Biochemist: The target is a periplasmic or secreted lipoprotein, possibly just one domain of it: MPKLKVLSGVDLIKLFEDFGFSVISQKGSHIKILRLHQGERQVLVFPNHKEIDKGTLKAIYRQATKYIPESELKGQFYYE

The starting nanobody is: QVQLQESGGGLVQAGGSLRLSCAASGSDVSRAIMTWYRQAPGKQREWVATMARRGPNDYASSVEGRFTLSRDNAKNTVYLQMNSLKPEDTAVYYCNLITFYGDYWGQGTQVTVSS

The predicted pose of the binder on its target:
């Protein structure tokens, strides 16, 4: 099984910005990011933690694959 | 206060070109999601194109290859270059700015493409 990387909220912002997302709000410990893709508003929400819990990170990955092809996203979250 | 002013609309012959401008005040266009929508008479508003802070620009299939987004950060303005215009491009064009602080709209600019 590929090993999951250790990622922060800041790491996720940088990662998703390369796919066209922008931060649109931060309430408490959570960050909301948005992109418009083919007219569709696509939103992801995640904690702004220095180290995101592994289970939470897997959940973020699964949500993001609804918007970003897994082949493009897997290497950002997992070591090969 | 964030304000958006569209300009550059007008009457043009089919096959012609126009450049629409969306000038912003009270917000930095380089840090926002800028989107163009259009609405023809009797139709629902439709998405045209989006420029995010980063990443590639995105276009509706009906305009891809004919319309191009660009940004002038010094003028705090986003442009929509519209080439090879068709009568079906006739609409009021609205710019929309999504920022960290809110979602803002201009009042629109009319584009009329005659055959």

Where do they meet?

Structural biologist: The nanobody covers target strand residues Ser22, Ile24, Leu34 and Leu36. Around them lie the target's helical Glu17 and Asp18, its Gln38 loop and Arg41. Numbering runs sequentially along each chain, without an antibody scheme. Every structure and binding effect here is predicted, not measured.

Biochemist: What happens with p.Arg53Ser in the binder's CDR2, plus p.Thr99Asp and p.Phe100Ile in CDR3?

Structural biologist: The calculation favors this variant. Ser53 gives up a salt bridge to target Glu17, while binder Arg54 gains a hydrogen bond to the target's Lys14 backbone. Position 100 shifts from target Ile24 and Ser25 to Val23 and Ile24, a plausible hydrophobic match. Position 99 still only grazes Ile24. No swap earns individual credit, and all three carry forward.

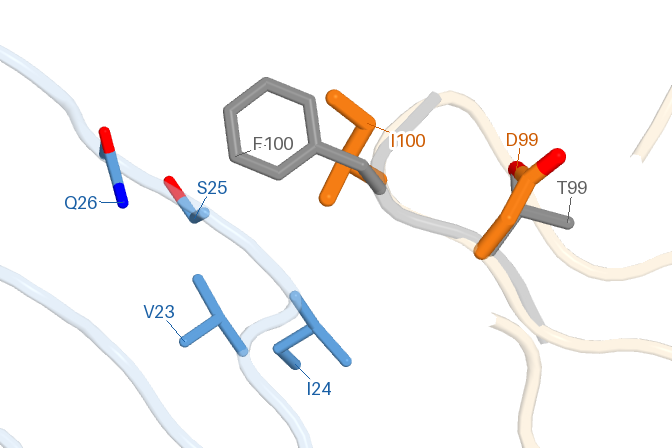
Swaps p.Phe100Ile and p.Thr99Asp near target Val23, Ile24, Ser25 and Gln26, with old side chains gray, new ones orange and the target blue. Here and below, any dashes link polar atoms that lie close in one sampled model; the description keeps to bonds found in a majority of the models.

Biochemist: And adding p.Asp103Glu in CDR3?

Structural biologist: It is expected to help, and it stays. Both acids form a salt bridge with target Arg41; glutamate's extra methylene may allow a more comfortable geometry.

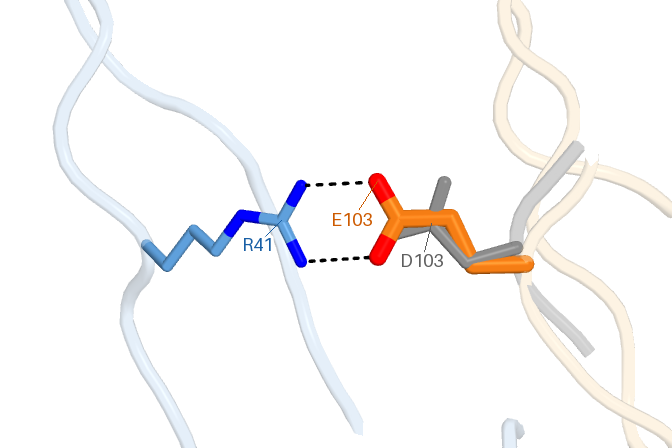
Swap p.Asp103Glu beside target Arg41.

Biochemist: What about p.Asp28Lys in CDR1 with p.Asn57Leu in CDR2?

Structural biologist: The pair is favored, giving a new best design so far. Neither position touches the target steadily, before or after, so contacts don't explain the gain.

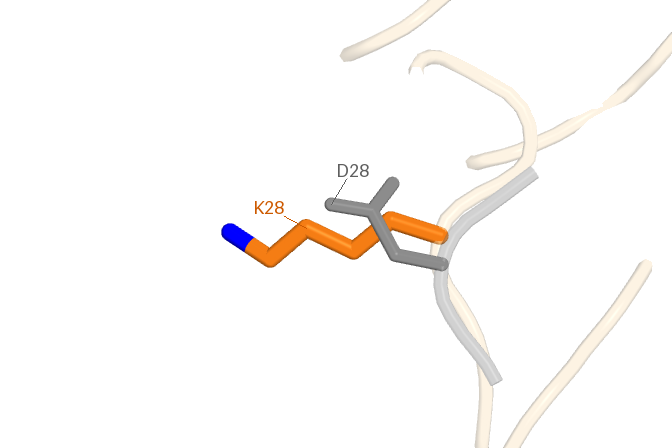
Swap p.Asp28Lys, with no target residue close enough to draw.

Biochemist: Then p.Lys28Ile with p.Ser53Arg?

Structural biologist: The prediction is essentially unchanged, so neither is kept. Position 28 still lacks steady contact. The restored arginine, like serine, only brushes target Glu17 and Ser22, without recovering its original salt bridge.

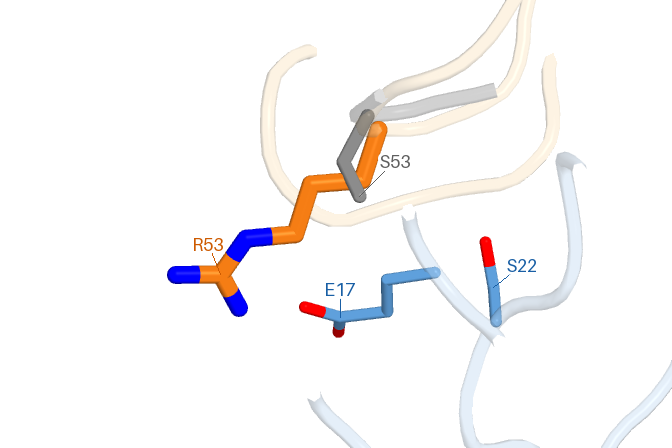
Swap p.Ser53Arg near target Glu17 and Ser22.

Biochemist: How does p.Ile100Lys fare?

Structural biologist: It is expected neither to help nor to hurt. Lysine loses target Val23 but still lies against Ile24, perhaps using its aliphatic stem. Ile100 remains.

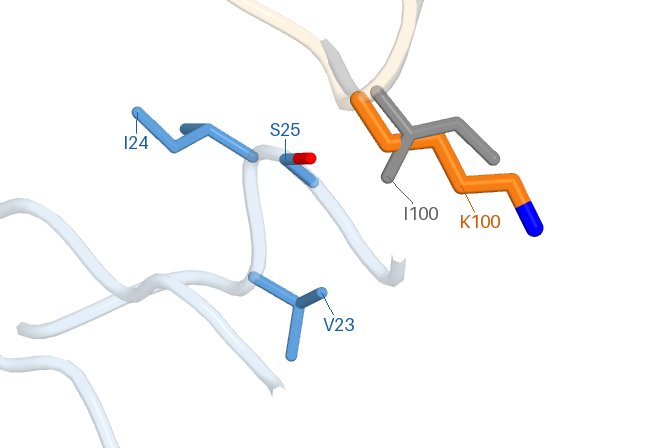
Swap p.Ile100Lys beside target Val23, Ile24 and Ser25.

Biochemist: And p.Arg31Thr in CDR1?

Structural biologist: The calculation has no real preference. Neither side chain makes a lasting target contact, and Arg31 stays.

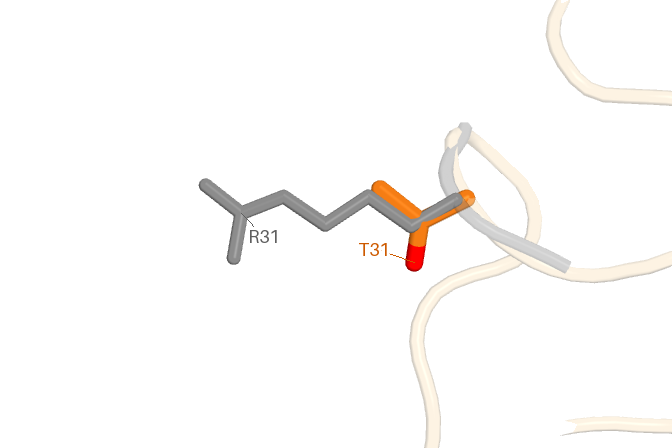
Swap p.Arg31Thr, with no target residue within drawing range.

Biochemist: What of p.Thr50Asp with p.Asp58Asn, both in CDR2?

Structural biologist: They are strongly disfavored against the best design so far. Asp58 packed against target Gln38 and hydrogen-bonded to both its side chain and backbone. Asn58 loses all of that, and binder Tyr59's backbone bond to Gln38 goes too. Asp50 still meets target Leu36, but puts a charge against a hydrophobic side chain. Either swap could be responsible.

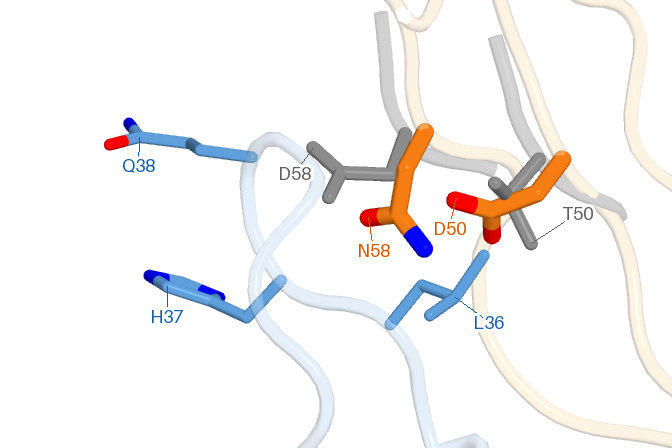
Swaps p.Asp58Asn and p.Thr50Asp near target Leu36, His37 and Gln38.

Biochemist: Suppose we take p.Thr50Met, p.Asp58His and p.Glu103Asp?

Structural biologist: That is expected to hurt badly, and no reliable binding arrangement emerges. Earlier designs accommodated Asp103, so I suspect the bulkier residues where Thr50 met target Leu36 and Asp58 held Gln38.

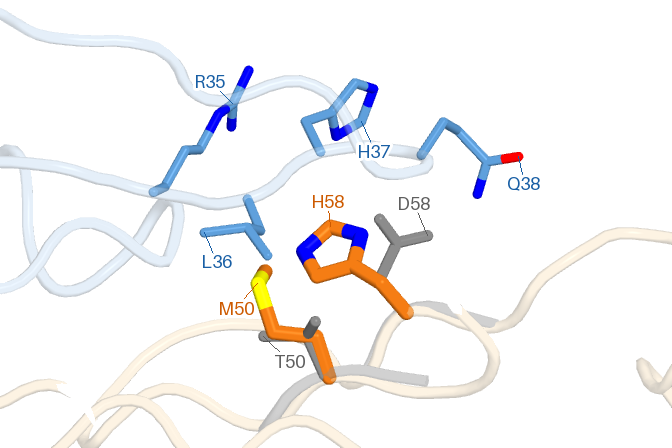
Swaps p.Asp58His and p.Thr50Met overlaid on the earlier design's pose, near target Arg35, Leu36, His37 and Gln38.

Biochemist: What does p.Ile98Met do in CDR3?

Structural biologist: The calculation disfavors it. Isoleucine rests on target Leu34, while methionine reaches Ile24 as well. The added contact doesn't explain the loss; perhaps the branched, less flexible side chain fits better.

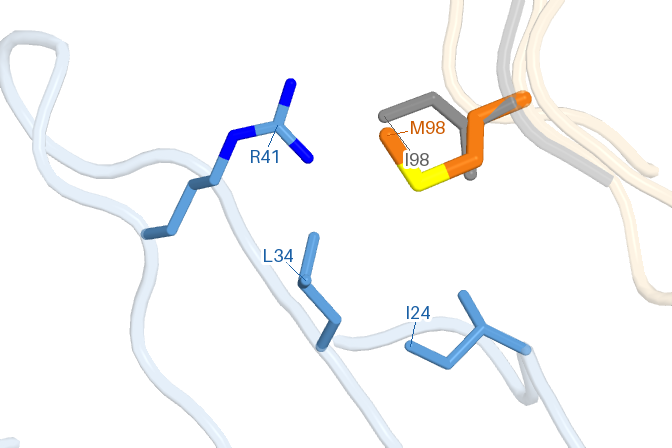
Swap p.Ile98Met among target Ile24, Leu34 and Arg41.

Biochemist: And p.Arg54Glu in CDR2?

Structural biologist: It is expected to hurt greatly. Arginine formed salt bridges with target Glu17 and Asp18 and a hydrogen bond to the Lys14 backbone. Glutamate keeps only the packing against Glu17, and its charge probably repels this acidic patch.

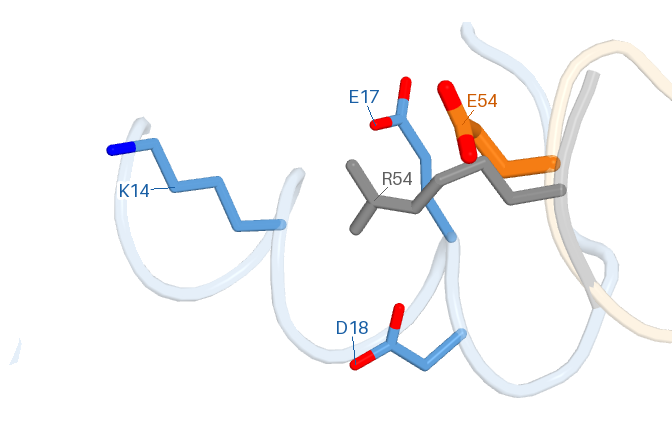
Swap p.Arg54Glu facing target Lys14, Glu17 and Asp18.

Biochemist: How about p.Thr35Ser in CDR1 with p.Tyr59Asp in CDR2?

Structural biologist: This variant is heavily disfavored. Serine lacks threonine's methyl group and hardly reaches target Leu36. Asp59 keeps the backbone bond to target Gln38, but binder Arg54 loses its bond to Lys14. Thinner packing may contribute, though the swaps cannot be separated.

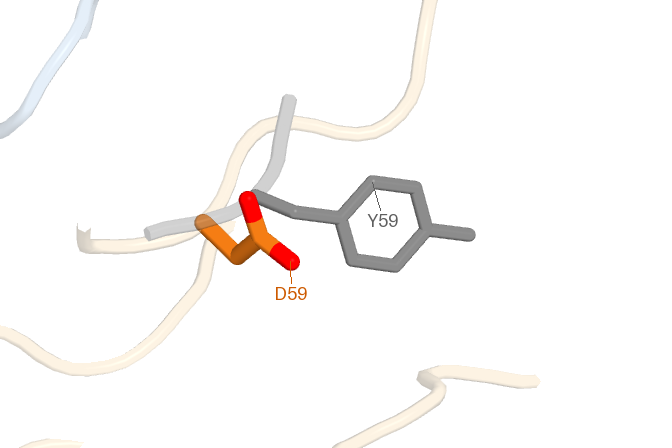
Swap p.Tyr59Asp, with no target residue near enough to show.

Biochemist: Take p.Thr50Leu, p.Arg54Glu and p.Gly55Asn together, all in CDR2.

Structural biologist: The calculation strongly disfavors them and cannot place the nanobody with confidence. Reversing the charge at 54 was already costly alone, so this says little about replacing Thr50 against target Leu36, or Gly55 beside target Glu17, Asp18 and Gly20.

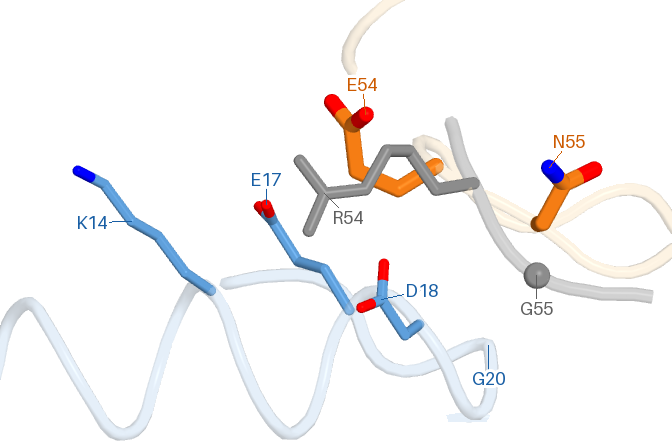
Swaps p.Arg54Glu and p.Gly55Asn superposed on the earlier design's pose, near target Lys14, Glu17, Asp18 and Gly20.

Biochemist: What about p.Gly55Arg, p.Asp58Asn and p.Ile100Leu?

Structural biologist: They are expected to hurt severely, and the docking is again uncertain. Position 100 tolerated lysine, so likelier causes are crowding at 55 or losing Asp58's bonds to target Gln38.

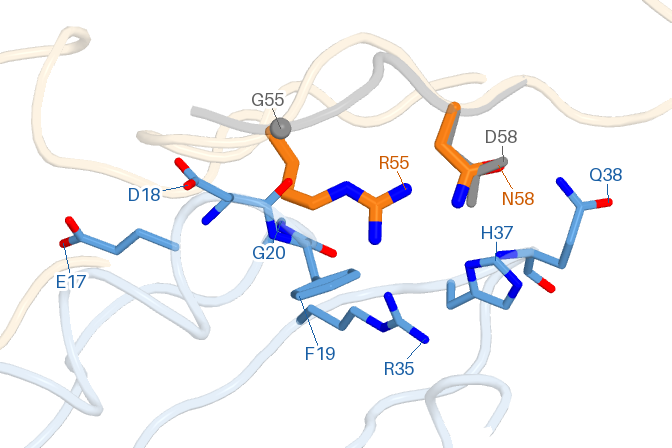
Swaps p.Gly55Arg and p.Asp58Asn laid over the earlier design's pose, near target Glu17 through Gly20, Arg35, His37 and Gln38.

Biochemist: And p.Pro56Val with p.Asp58Trp in CDR2?

Structural biologist: The pair is disfavored by a wide margin. Valine packs on target Gly20, which proline only skimmed, tryptophan meets Gly20 and His37, and binder Ser53 gains hydrogen bonds to target Ser22. But positions 58 and 59 lose their bonds to Gln38, Arg54 loses Lys14, and Ile100 loses Val23. The new contacts apparently cannot replace the old.

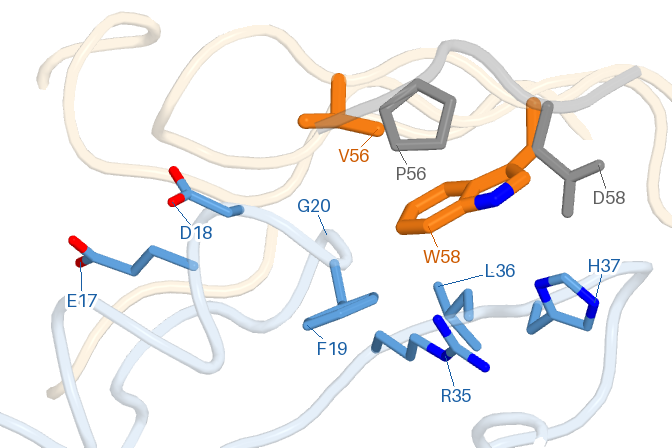
Swaps p.Asp58Trp and p.Pro56Val near target Glu17 through Gly20 and Arg35 through His37.

Biochemist: How do p.Gly55Ala, p.Asp58Phe and p.Tyr59Arg fare?

Structural biologist: They are expected to hurt a great deal, with no trustworthy model of the complex. Phenylalanine cannot supply Asp58's side-chain hydrogen bonds to target Gln38, although the other swaps may share the blame.

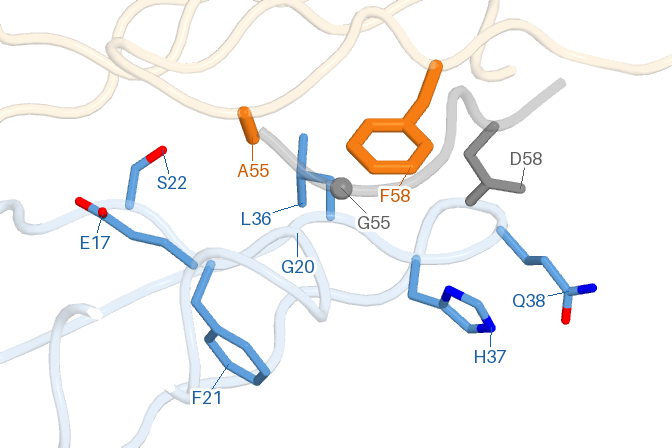
Swaps p.Asp58Phe and p.Gly55Ala set on the earlier design's pose, near target Glu17, Gly20 through Ser22 and Leu36 through Gln38.

Biochemist: And p.Gly55Leu alone?

Structural biologist: The calculation disfavors it sharply. Glycine lightly touched target Glu17, Asp18 and Gly20. Leucine packs against Asp18, while neighboring binder Arg54 loses its bond to Lys14. The loop may need glycine's small size or backbone freedom to position that arginine.

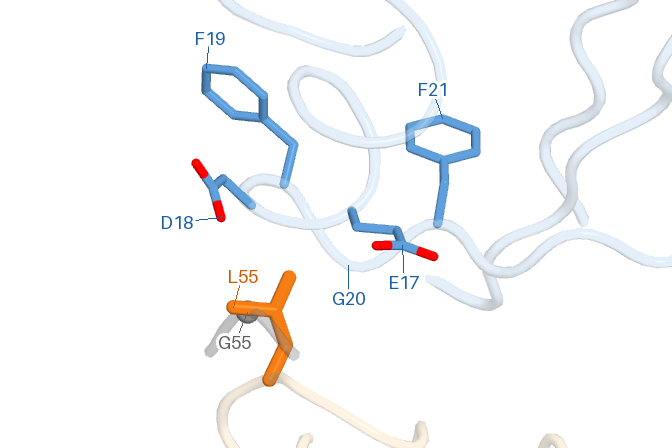
Swap p.Gly55Leu beside target Glu17, Asp18, Phe19, Gly20 and Phe21.

Biochemist: Which design comes out best overall?

Structural biologist: The one carrying p.Asp28Lys, p.Arg53Ser, p.Asn57Leu, p.Thr99Asp, p.Phe100Ile and p.Asp103Glu. It is strongly favored over the start, with a confidently predicted interface. Its sequence is: QVQLQESGGGLVQAGGSLRLSCAASGSKVSRAIMTWYRQAPGKQREWVATMASRGPLDYASSVEGRFTLSRDNAKNTVYLQMNSLKPEDTAVYYCNLIDIYGEYWGQGTQVTVSS

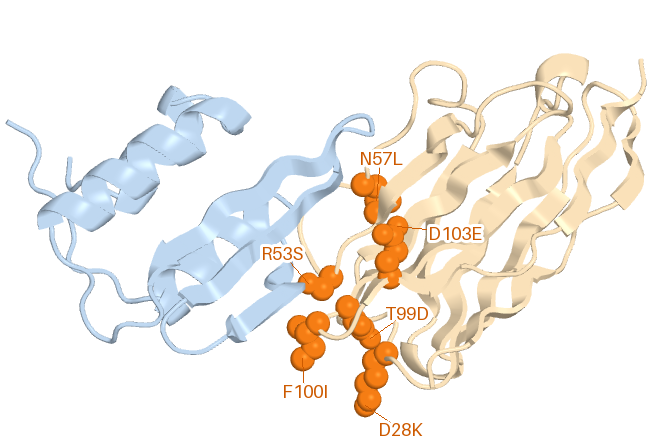
The final complex, with the target pale blue, the binder pale orange and side chains differing from the start as orange spheres.

Biochemist: So what does this target want from a binder?

Structural biologist: The predictions favor a hydrophobic center with polar anchors around it. Binder Ile33 and Ile98 cover target Leu34, Thr35 and Thr50 cover Leu36, and framework Trp47 lies against Gln38 and Gly39. Position 100 accepts isoleucine or lysine against target Ile24.

For anchors, they favor Arg54 facing target Glu17 and Asp18, with glycine at 55, and glutamate over aspartate at 103 facing target Arg41. They also favor Asp58 bonding to target Gln38, supported by Tyr59's backbone. Every variant replacing Asp58 or Thr50 fares far worse, though always with other swaps present.

The predictions argue against an acid at 54, bulk at 55, methionine at 98, and trading those anchoring hydrogen bonds for extra packing.